Editing an antibody Fv against CutA1

The target is CutA1 divalent ion tolerance protein: MAGEFSVAFVTVPSMHSAKDIARGLVEGRLAACVNIIPNLRSIYIWQGEIQEDAELLLLIKTRTSRVPDMTEYVKEKHPFDLCEVIATPIESGNAPYLNWIGESVPALNPNKNMKNIENQSDSYNGQNAEIDN

The starting Fv, numbered sequentially along each chain, is: VH: EVQLQESGPSLVKPSQTLSLTCSVTGDSITSDDWSWIRKFPGNKLEYMGYISSYGYTYYHPSLKSRISITRDTSKNQYYLQLNSVTTEDTATYYCARLDENYWGQGTSVTVSS VL: DIVLTQSPATLSVTPGDSVSLSCRASQSVYIFLHWYQQKSHESPRLLIKYADTRLSGIPSRFSGSGSGTDFTLSINSVETEDFGMYFCQQAFKNGRTFGGGTKLEIK

The predicted pose of the binder on its target:
């Protein structure tokens, strides 16, 4: 279904922050995959002056309904008080990959705080070597 | 096989600095995250903090003014330093690999005059 | 700080009983909740990560459930080796905290 899954973007100042946040998101089942894209240049105006920073970009694949939870985790771990977390729904994708995102990031059960995905406790590395991760 | 061993004094006087060493074999300390945890008399646990594979440290808020976790990669050791100890710091101290079941045996430290 | 309240403080059971231990967080920790066991004279032992993921080598009689603020560790058919202390730990905030523990003892 269109819009059930989202891509999110987070900029981070170091590989340490990138790996720390990426591992936490995946291990906490808040993301199916986080791509760490190095060598980002960020250009913007701050206090009237053009700034240019070296950063990294996290490209996050997750369930749209979990984007708020993912965002709170990033805010907790990000070194900056005002961190960039923006997301957009995935309009279309190949079904096996989208299904894998859904299996990796459970939806919340509104009737109880119980995850019904206990049968999906396999580690990420042991099951889903997707080519376009 | 990963093995961890705590070492250091068993008795420290109040107001002094407690210094402990964790010696790691079977893994490089730069490839994982390493923690310090203590158990108080009365069976209460406190997560003191950890040092990441990149050398970044994370501390319990109640300790951040007096704790330091450091490492020496050439010796494959990481360290706990706790300043200005009081009798309330009497505990068994454990080193461990973060979020895994690789623990030291624990070392008992008494803070007493 | 996130405060974790464990209940009951002590649970007395006969081997073979099934039990549930509760952990309640003062604010949501999502699924970033771990369960530890510590027996007398032993190092702590991590049983469950991320609310429900059992570590390798941990018996299947241990299971975890919950999310947000309410979490449960269940032991189906307690064995004599299971007696000891059980702690929950939140791993959401960098200043990780433990609950006060539940003592599981023989009746």
């Amino acid at each position: 279904m269109a819009g059930e899954f989202s891509v999110a973007f987070v900029t981070v100042p170091s590989m340490h922050s990138a790996k720390d946040i990426a591992r936490g998101l995946v291990e906490g089942r808040l993301a199916a995959c986080v791509n760490i894209i190095p060598n980002l240049r960020s250009i913007y105006i701050w206090q009237g002056e053009i700034q240019e920073d070296a950063e990294l970009l996290l490209l996050i694949k997750t369930r749209t309904s979990r984007v708020p939870d993912m965002t709170e985790y990033v805010k907790e771990k990000h070194p900056f008080d005002l961190c960039e977390v923006i997301a957009t729904p995935i309009e279309s994708g190949n079904a096996p990959y989208l299904n894998w995102i859904g299996e990796s990031v459970p939806a919340l059960n509104p009737n109880k705080n119980m995850k019904n995905i206990e049968n999906q406790s396999d580690s990420y590395n042991g099951q889903n070597a997707e080519i376009d991760n | 096989e990963v093995q961890l061993q705590e070492s250091g004094p068993s008795l420290v006087k109040p107001s002094q600095t407690l210094s402990l060493t964790c010696s790691v074999t079977g893994d490089s300390i730069t490839s994982d995250d390493w923690s310090w945890i203590r158990k108080f008399p009365g069976n209460k646990l406190e997560y003191m903090g950890y040092i990441s594979s990149y050398g970044y440290t994370y501390y319990h808020p109640s300790l951040k003014s007096r704790i330091s976790i450091t490492r020496d990669t050439s010796k494959n050791q990481y360290y706990l330093q706790l300043n200005s100890v009081t009798t309330e710091d009497t505990a068994t101290y454990y080193c461990a690999r973060l979020d895994e079941n690789y623990w030291g045996q624990g070392t008992s430290v008494t803070v007493s005059s | 700080d996130i405060v974790l309240t464990q209940s009951p403080a002590t649970l007395s059971v006969t081997p073979g009983d099934s039990v549930s231990l509760s952990c309640r967080a003062s604010q949501s920790v999502y699924i970033f909740l771990h369960w530890y066991q510590q027996k007398s004279h032993e190092s702590p032992r991590l049983l469950i990560k991320y609310a429900d993921t059992r570590l390798s080598g941990i018996p299947s009689r241990f299971s975890g459930s919950g999310s947000g603020t309410d979490f449960t560790l269940s032991i189906n058919s307690v064995e004599t080796e299971d007696f000891g202390m059980y702690f929950c730990q939140q791993a959401f905030k960098n200043g990780r905290t433990f609950g006060g523990g539940t003592k599981l003892e023989i009746k």

All structures and binding effects here are computed predictions that only experiments could confirm.

1. What does light-chain Y50G do to the starting design, our first parent? The mutant ranks far lower. In the parent, Tyr50 of CDR-L2 hydrogen-bonds to target Glu27 and rests against Glu27 and Gly28. Glycine has no side chain to do either job, which probably explains why no reliable binding pose emerges. The edit is dropped.

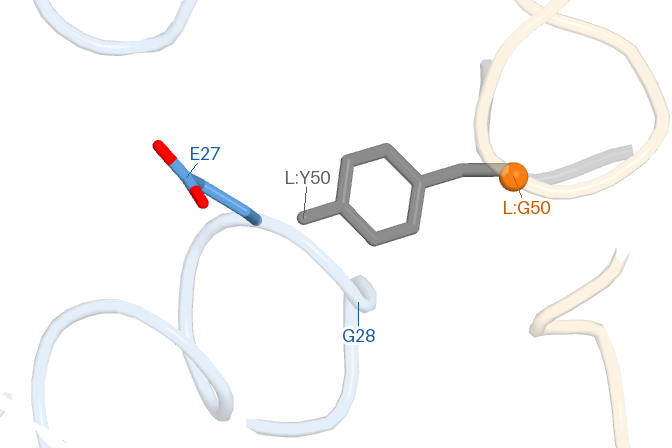
Light-chain Y50G is laid onto the parent's pose near target Glu27 and Gly28, with the old side chain gray, the new residue orange and the target blue. Throughout, dashed lines are the polar contacts of just the one model drawn; a bond that most other predictions lack is treated as absent in the text.

2. How does heavy-chain S31D fare alongside light-chain F32Y? Predicted affinity falls sharply, and the parent stays. Ser31 in CDR-H1 has no stable contact with the target, whereas Phe32 in CDR-L1 lies against target Gly28, Leu30 and Tyr73. The mutant gains a negative charge and a ring hydroxyl, but it cannot be placed with confidence, and neither edit can be blamed alone.

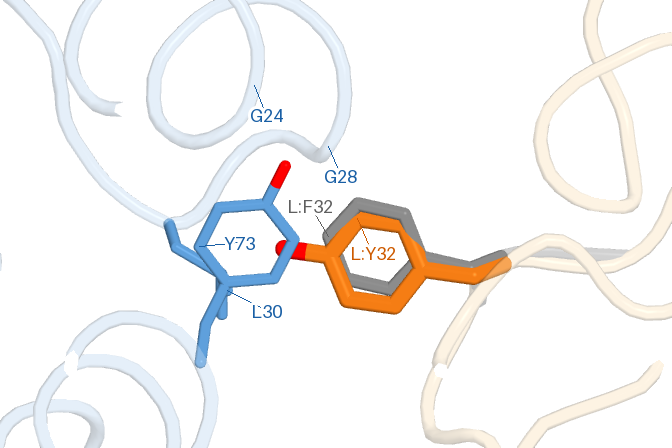
Light-chain F32Y is overlaid on the parent's pose beside target Gly24, Gly28, Leu30 and Tyr73.

3. What about light-chain F32I by itself? It is predicted to destabilize the complex severely and is discarded. Isoleucine is still hydrophobic, but it is shorter and branched, and the pose becomes uncertain. A flat ring may cover target Gly28, Leu30 and Tyr73 in a way that isoleucine cannot.

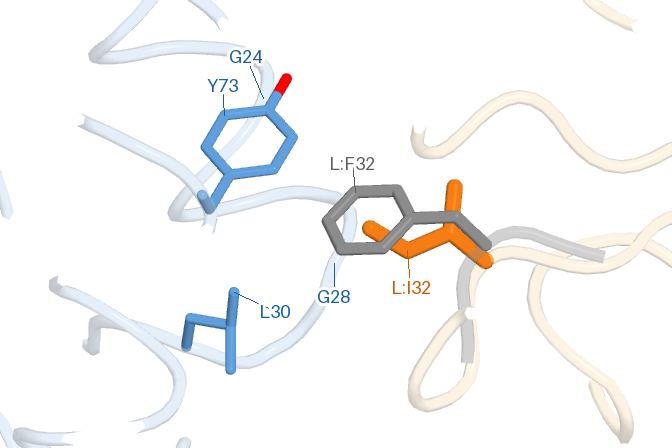
Light-chain F32I is set on the parent's pose among target Gly24, Gly28, Leu30 and Tyr73.

4. Where does light-chain Y30T/F32V land? It is far inferior by the score, so the parent is kept. Tyr30 leans on target Asp69 and Glu72, and here both it and Phe32 give way to small branched residues. No dependable pose remains, plausibly because CDR-L1 loses so much contact surface, though each edit's share is unknown.

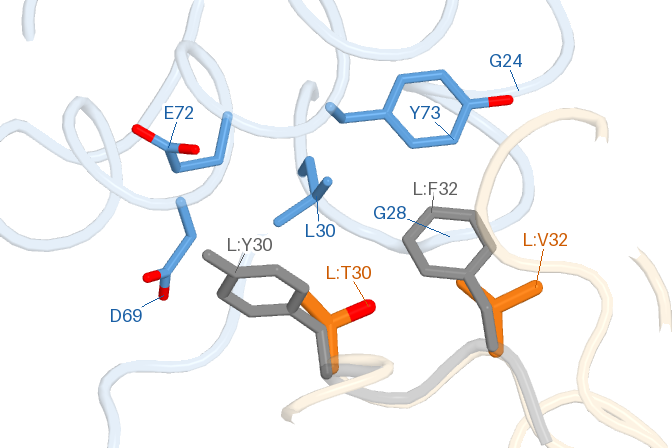
Light-chain Y30T/F32V is superimposed on the parent's pose near target Gly28, Leu30, Asp69, Glu72 and Tyr73.

5. What follows from heavy-chain S52D with light-chain N94K? Predicted affinity rises, and this mutant becomes the parent. Ser52 in CDR-H2 only grazes target His16, while Asp52 hydrogen-bonds to it. In CDR-L3, Asn94's hydrogen bond to target Lys77 is exchanged for a salt bridge from Lys94 to target Asp20. Both new pairings are chemically complementary and either could help, but they arrive together and the pose also shifts.

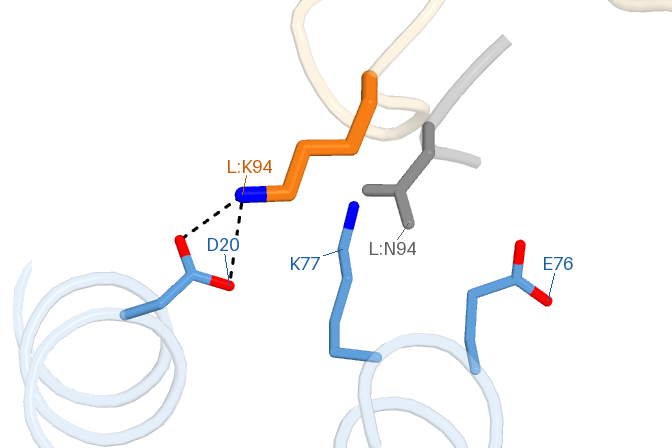
Light-chain N94K appears with target Asp20, Glu76 and Lys77.

6. How does light-chain D52N/F92A compare with this parent? It ranks much lower and is set aside. Light-chain Asp52, in CDR-L2, forms a salt bridge with target Arg29. Phe92 in CDR-L3 presses against target Tyr73 and Glu76, and its backbone hydrogen-bonds to Lys77. Losing the charge, the ring or both could explain why the mutant has no trustworthy pose.

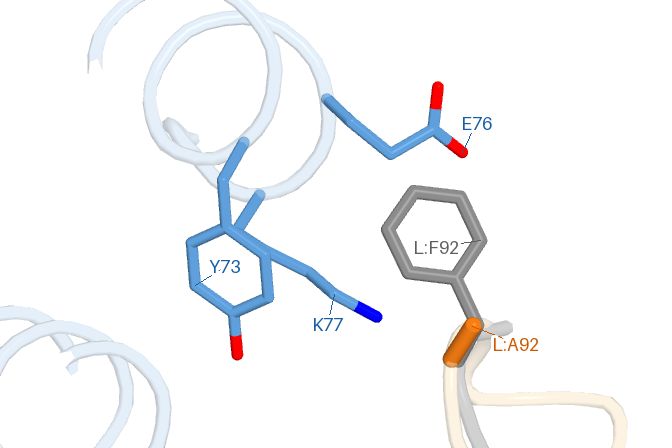
Light-chain F92A is laid onto the parent's pose beside target Tyr73, Glu76 and Lys77.

7. What is the effect of light-chain I31V/F32Y? The pair is predicted to destabilize the complex strongly, leaving the parent in place. Ile31 in CDR-L1 touches target Gly28 and Arg29, while Phe32 now meets Gly24, Gly28 and Tyr73. Valine removes just one carbon and tyrosine adds just a hydroxyl, yet the pose becomes unreliable. The contacts do not reveal why.

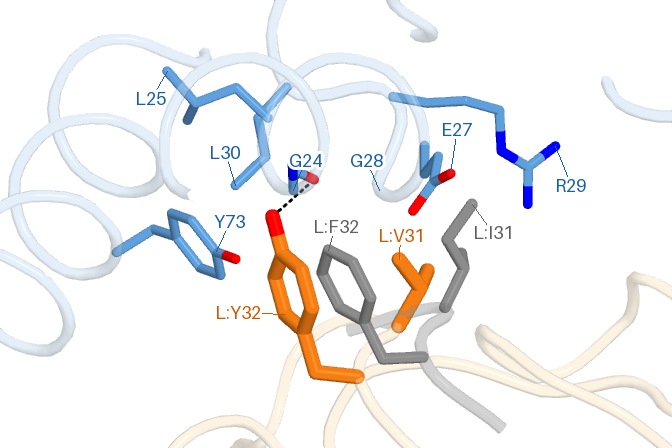
Light-chain I31V/F32Y is shown near target Gly24, Gly28, Arg29, Leu30 and Tyr73.

8. And light-chain I31V/F92A? Predicted affinity falls steeply, and neither edit is kept. The mutant trims hydrophobic side chains facing two target patches, Gly28 with Arg29 and Tyr73 with Glu76, and has no convincing pose. Lost packing is a reasonable guess, although neither edit is tested alone.

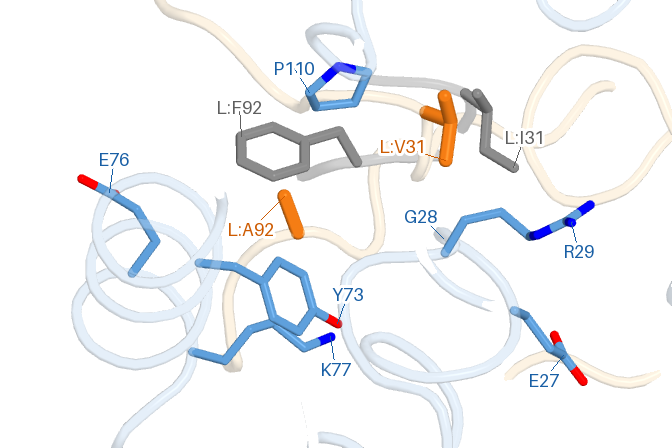
Light-chain I31V/F92A is drawn with target Gly28, Arg29, Tyr73, Glu76 and Lys77.

9. What happens with heavy-chain D52S and light-chain I31D? The mutant ranks far below the parent, which stays. Restoring serine removes the carboxylate that bonds to target His16, while aspartate puts a charge where Ile31 lies against target Gly28 and Arg29. The nearby arginine might seem a good partner, but no credible pose supports that pairing, and either edit could be costly.

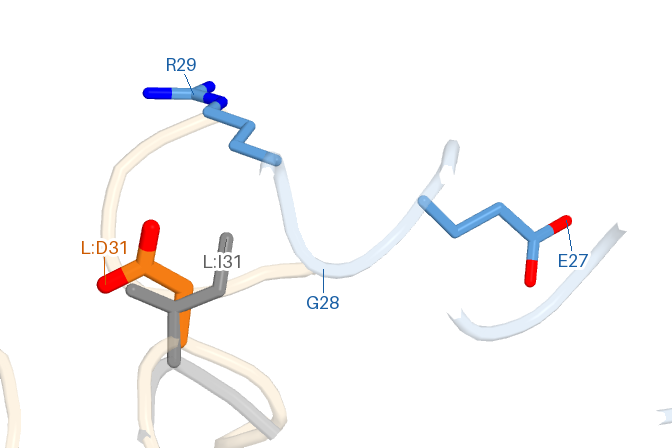
Light-chain I31D is overlaid on the parent's pose by target Glu27, Gly28 and Arg29.

10. What comes of heavy-chain Y54D with light-chain F32Y? They are predicted to stabilize the complex, and both pass into a new parent. Asp54 in CDR-H2 rests on target His16, as Tyr54 does in the outgoing parent. Tyr32 keeps the ring's contacts with target Gly24, Gly28 and Tyr73, adds Leu30, and hydrogen-bonds to the Gly24 backbone. The pose shifts, and light-chain Arg96 ends up near the like charge of target Lys77. The new hydrogen bond may help, but F32Y also occurs in mutants 2 and 7, so any benefit seems to depend on the accompanying residues.

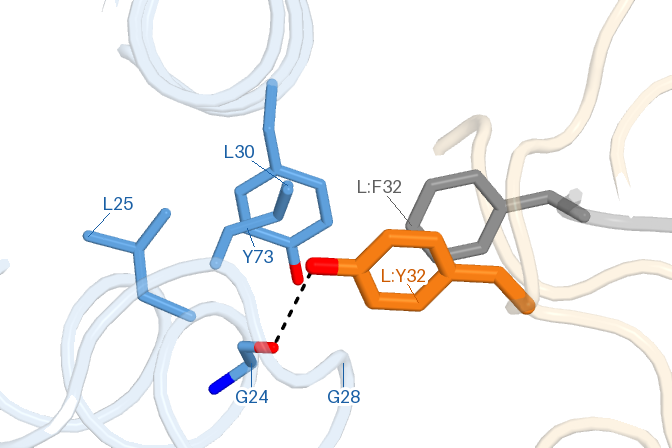
Light-chain F32Y sits among target Gly24, Leu25, Gly28, Leu30 and Tyr73.

11. Does heavy-chain S53G change the ranking? Yes, the mutant is superior by the score and takes over as parent. Ser53 in CDR-H2 scarcely reaches target His16, whereas Gly53 hydrogen-bonds to it through the binder's backbone. Glycine allows backbone angles that other residues disfavor, which may let the loop turn toward the histidine.

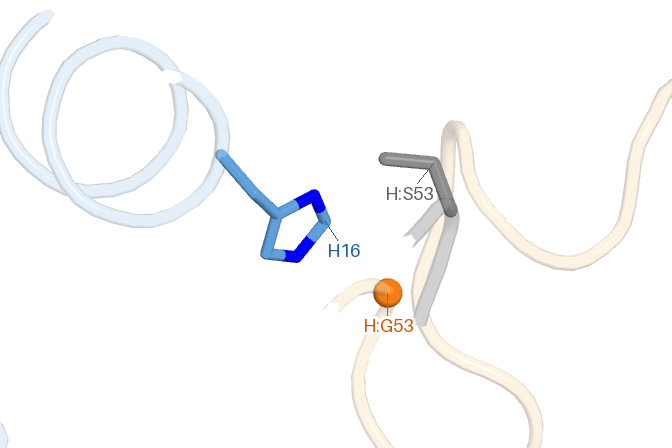
Heavy-chain S53G is shown beside target His16.

12. How does heavy-chain D33H perform? Predicted affinity is essentially unchanged, so the parent stands. Asp33 in CDR-H1 hydrogen-bonds to target His16 but lies near the like charge of target Asp20. His33 instead nestles against Asp20, and light-chain Phe92 loses its contact with target Glu76. Relief from repulsion may roughly offset the lost interactions.

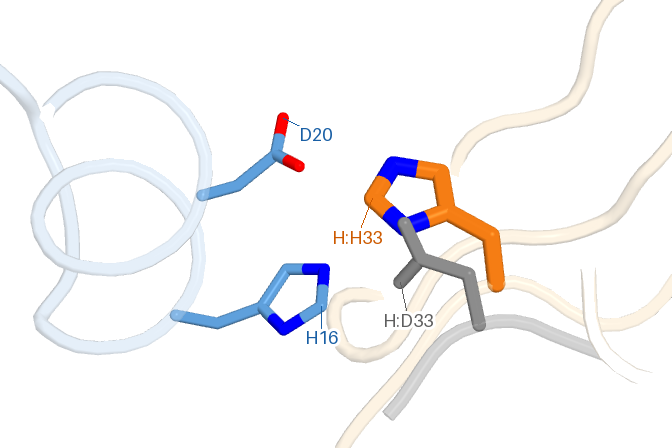
Heavy-chain D33H appears with target His16 and Asp20.

13. What do heavy-chain Y56R and light-chain Y30H do together? The mutant ranks about level with the parent and is not carried forward. Tyr56 in CDR-H2 has no consistent contact by now, while Arg56 reaches target Pro79. His30 preserves Tyr30's contact with target Asp69 and adds a hydrogen bond to Glu72. The extra contacts bring no clear gain, perhaps because polar groups must shed water to make them.

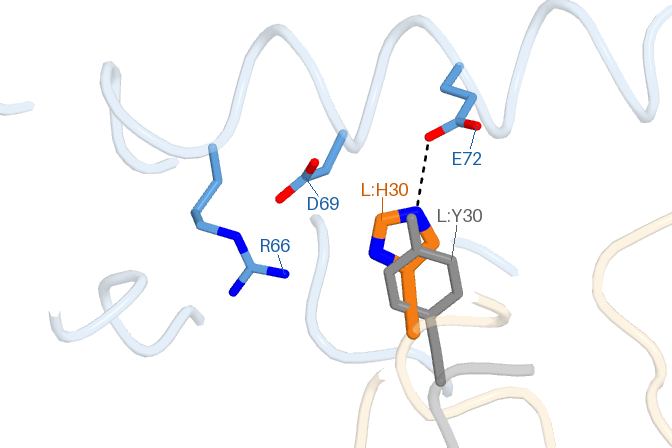
Light-chain Y30H is drawn with target Arg66, Asp69 and Glu72.

14. Where does light-chain Y32K rank? It falls far below the parent and is rejected, with no reliable pose. Lysine can donate hydrogen bonds, as Tyr32 does to target Gly24, but it is flexible and charged. As with isoleucine, the likely problem is the missing ring over target Gly28, Leu30 and Tyr73.

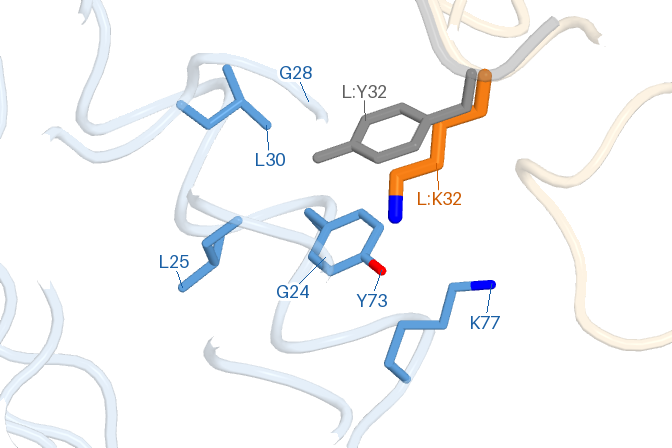
Light-chain Y32K is laid onto the parent's pose near target Gly24, Gly28, Leu30, Tyr73 and Lys77.

15. What results from heavy-chain D32G with light-chain Y30H? Predicted affinity falls, and the parent is retained. Heavy-chain position 32, in CDR-H1, only brushes target His16 either way, and His30 again keeps target Asp69 and adds a hydrogen bond to Glu72. Elsewhere, heavy-chain Glu100 gains a salt bridge with target Arg23, but heavy-chain Asp99 approaches the like charge of target Asp20, and light-chain Phe92 loses its backbone bond to target Lys77. Since Y30H also appears in a neutral mutant, D32G may be responsible, though it is not isolated.

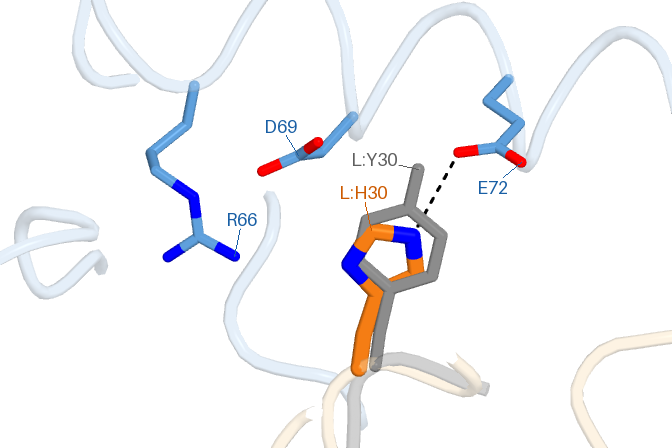
Light-chain Y30H is shown near target Arg66, Asp69 and Glu72.

The best design overall is mutant 11, which carries heavy-chain S52D/S53G/Y54D and light-chain F32Y/N94K, has a confidently predicted interface and ranks far higher than the start: VH: EVQLQESGPSLVKPSQTLSLTCSVTGDSITSDDWSWIRKFPGNKLEYMGYIDGDGYTYYHPSLKSRISITRDTSKNQYYLQLNSVTTEDTATYYCARLDENYWGQGTSVTVSS VL: DIVLTQSPATLSVTPGDSVSLSCRASQSVYIYLHWYQQKSHESPRLLIKYADTRLSGIPSRFSGSGSGTDFTLSINSVETEDFGMYFCQQAFKKGRTFGGGTKLEIK

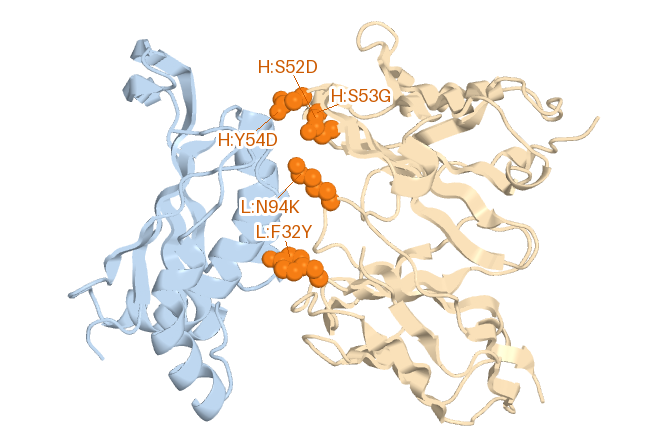
The final complex shows the target in pale blue and the binder in pale orange, with side chains that differ from the start as orange spheres.

Against this target, the predictions favor aromatic residues on the light chain. Single edits support Tyr50 against target Glu27 and Gly28, and a ring at position 32, where tyrosine can also bond to target Gly24 in a suitable background. Paired edits suggest, less directly, keeping light-chain Ile31 and Asp52 by target Arg29, and light-chain Phe92 on target Glu72, Tyr73 and Glu76. In the final pose, light-chain Lys93 forms a salt bridge with target Glu76, while light-chain Lys94 meets target Glu76, Lys77 and His78 instead of Asp20.

On the heavy chain, the predictions favor compact residues around target His16: glycine at 53, flanked by Asp52 and Asp54, the latter also hydrogen-bonding to target Ser14. Heavy-chain positions 33 and 56 and light-chain position 30 appear to allow some variation. The edits to avoid are those that strip the light-chain rings at 32 and 50, and probably those that shrink or charge light-chain Ile31 or remove the ring at 92.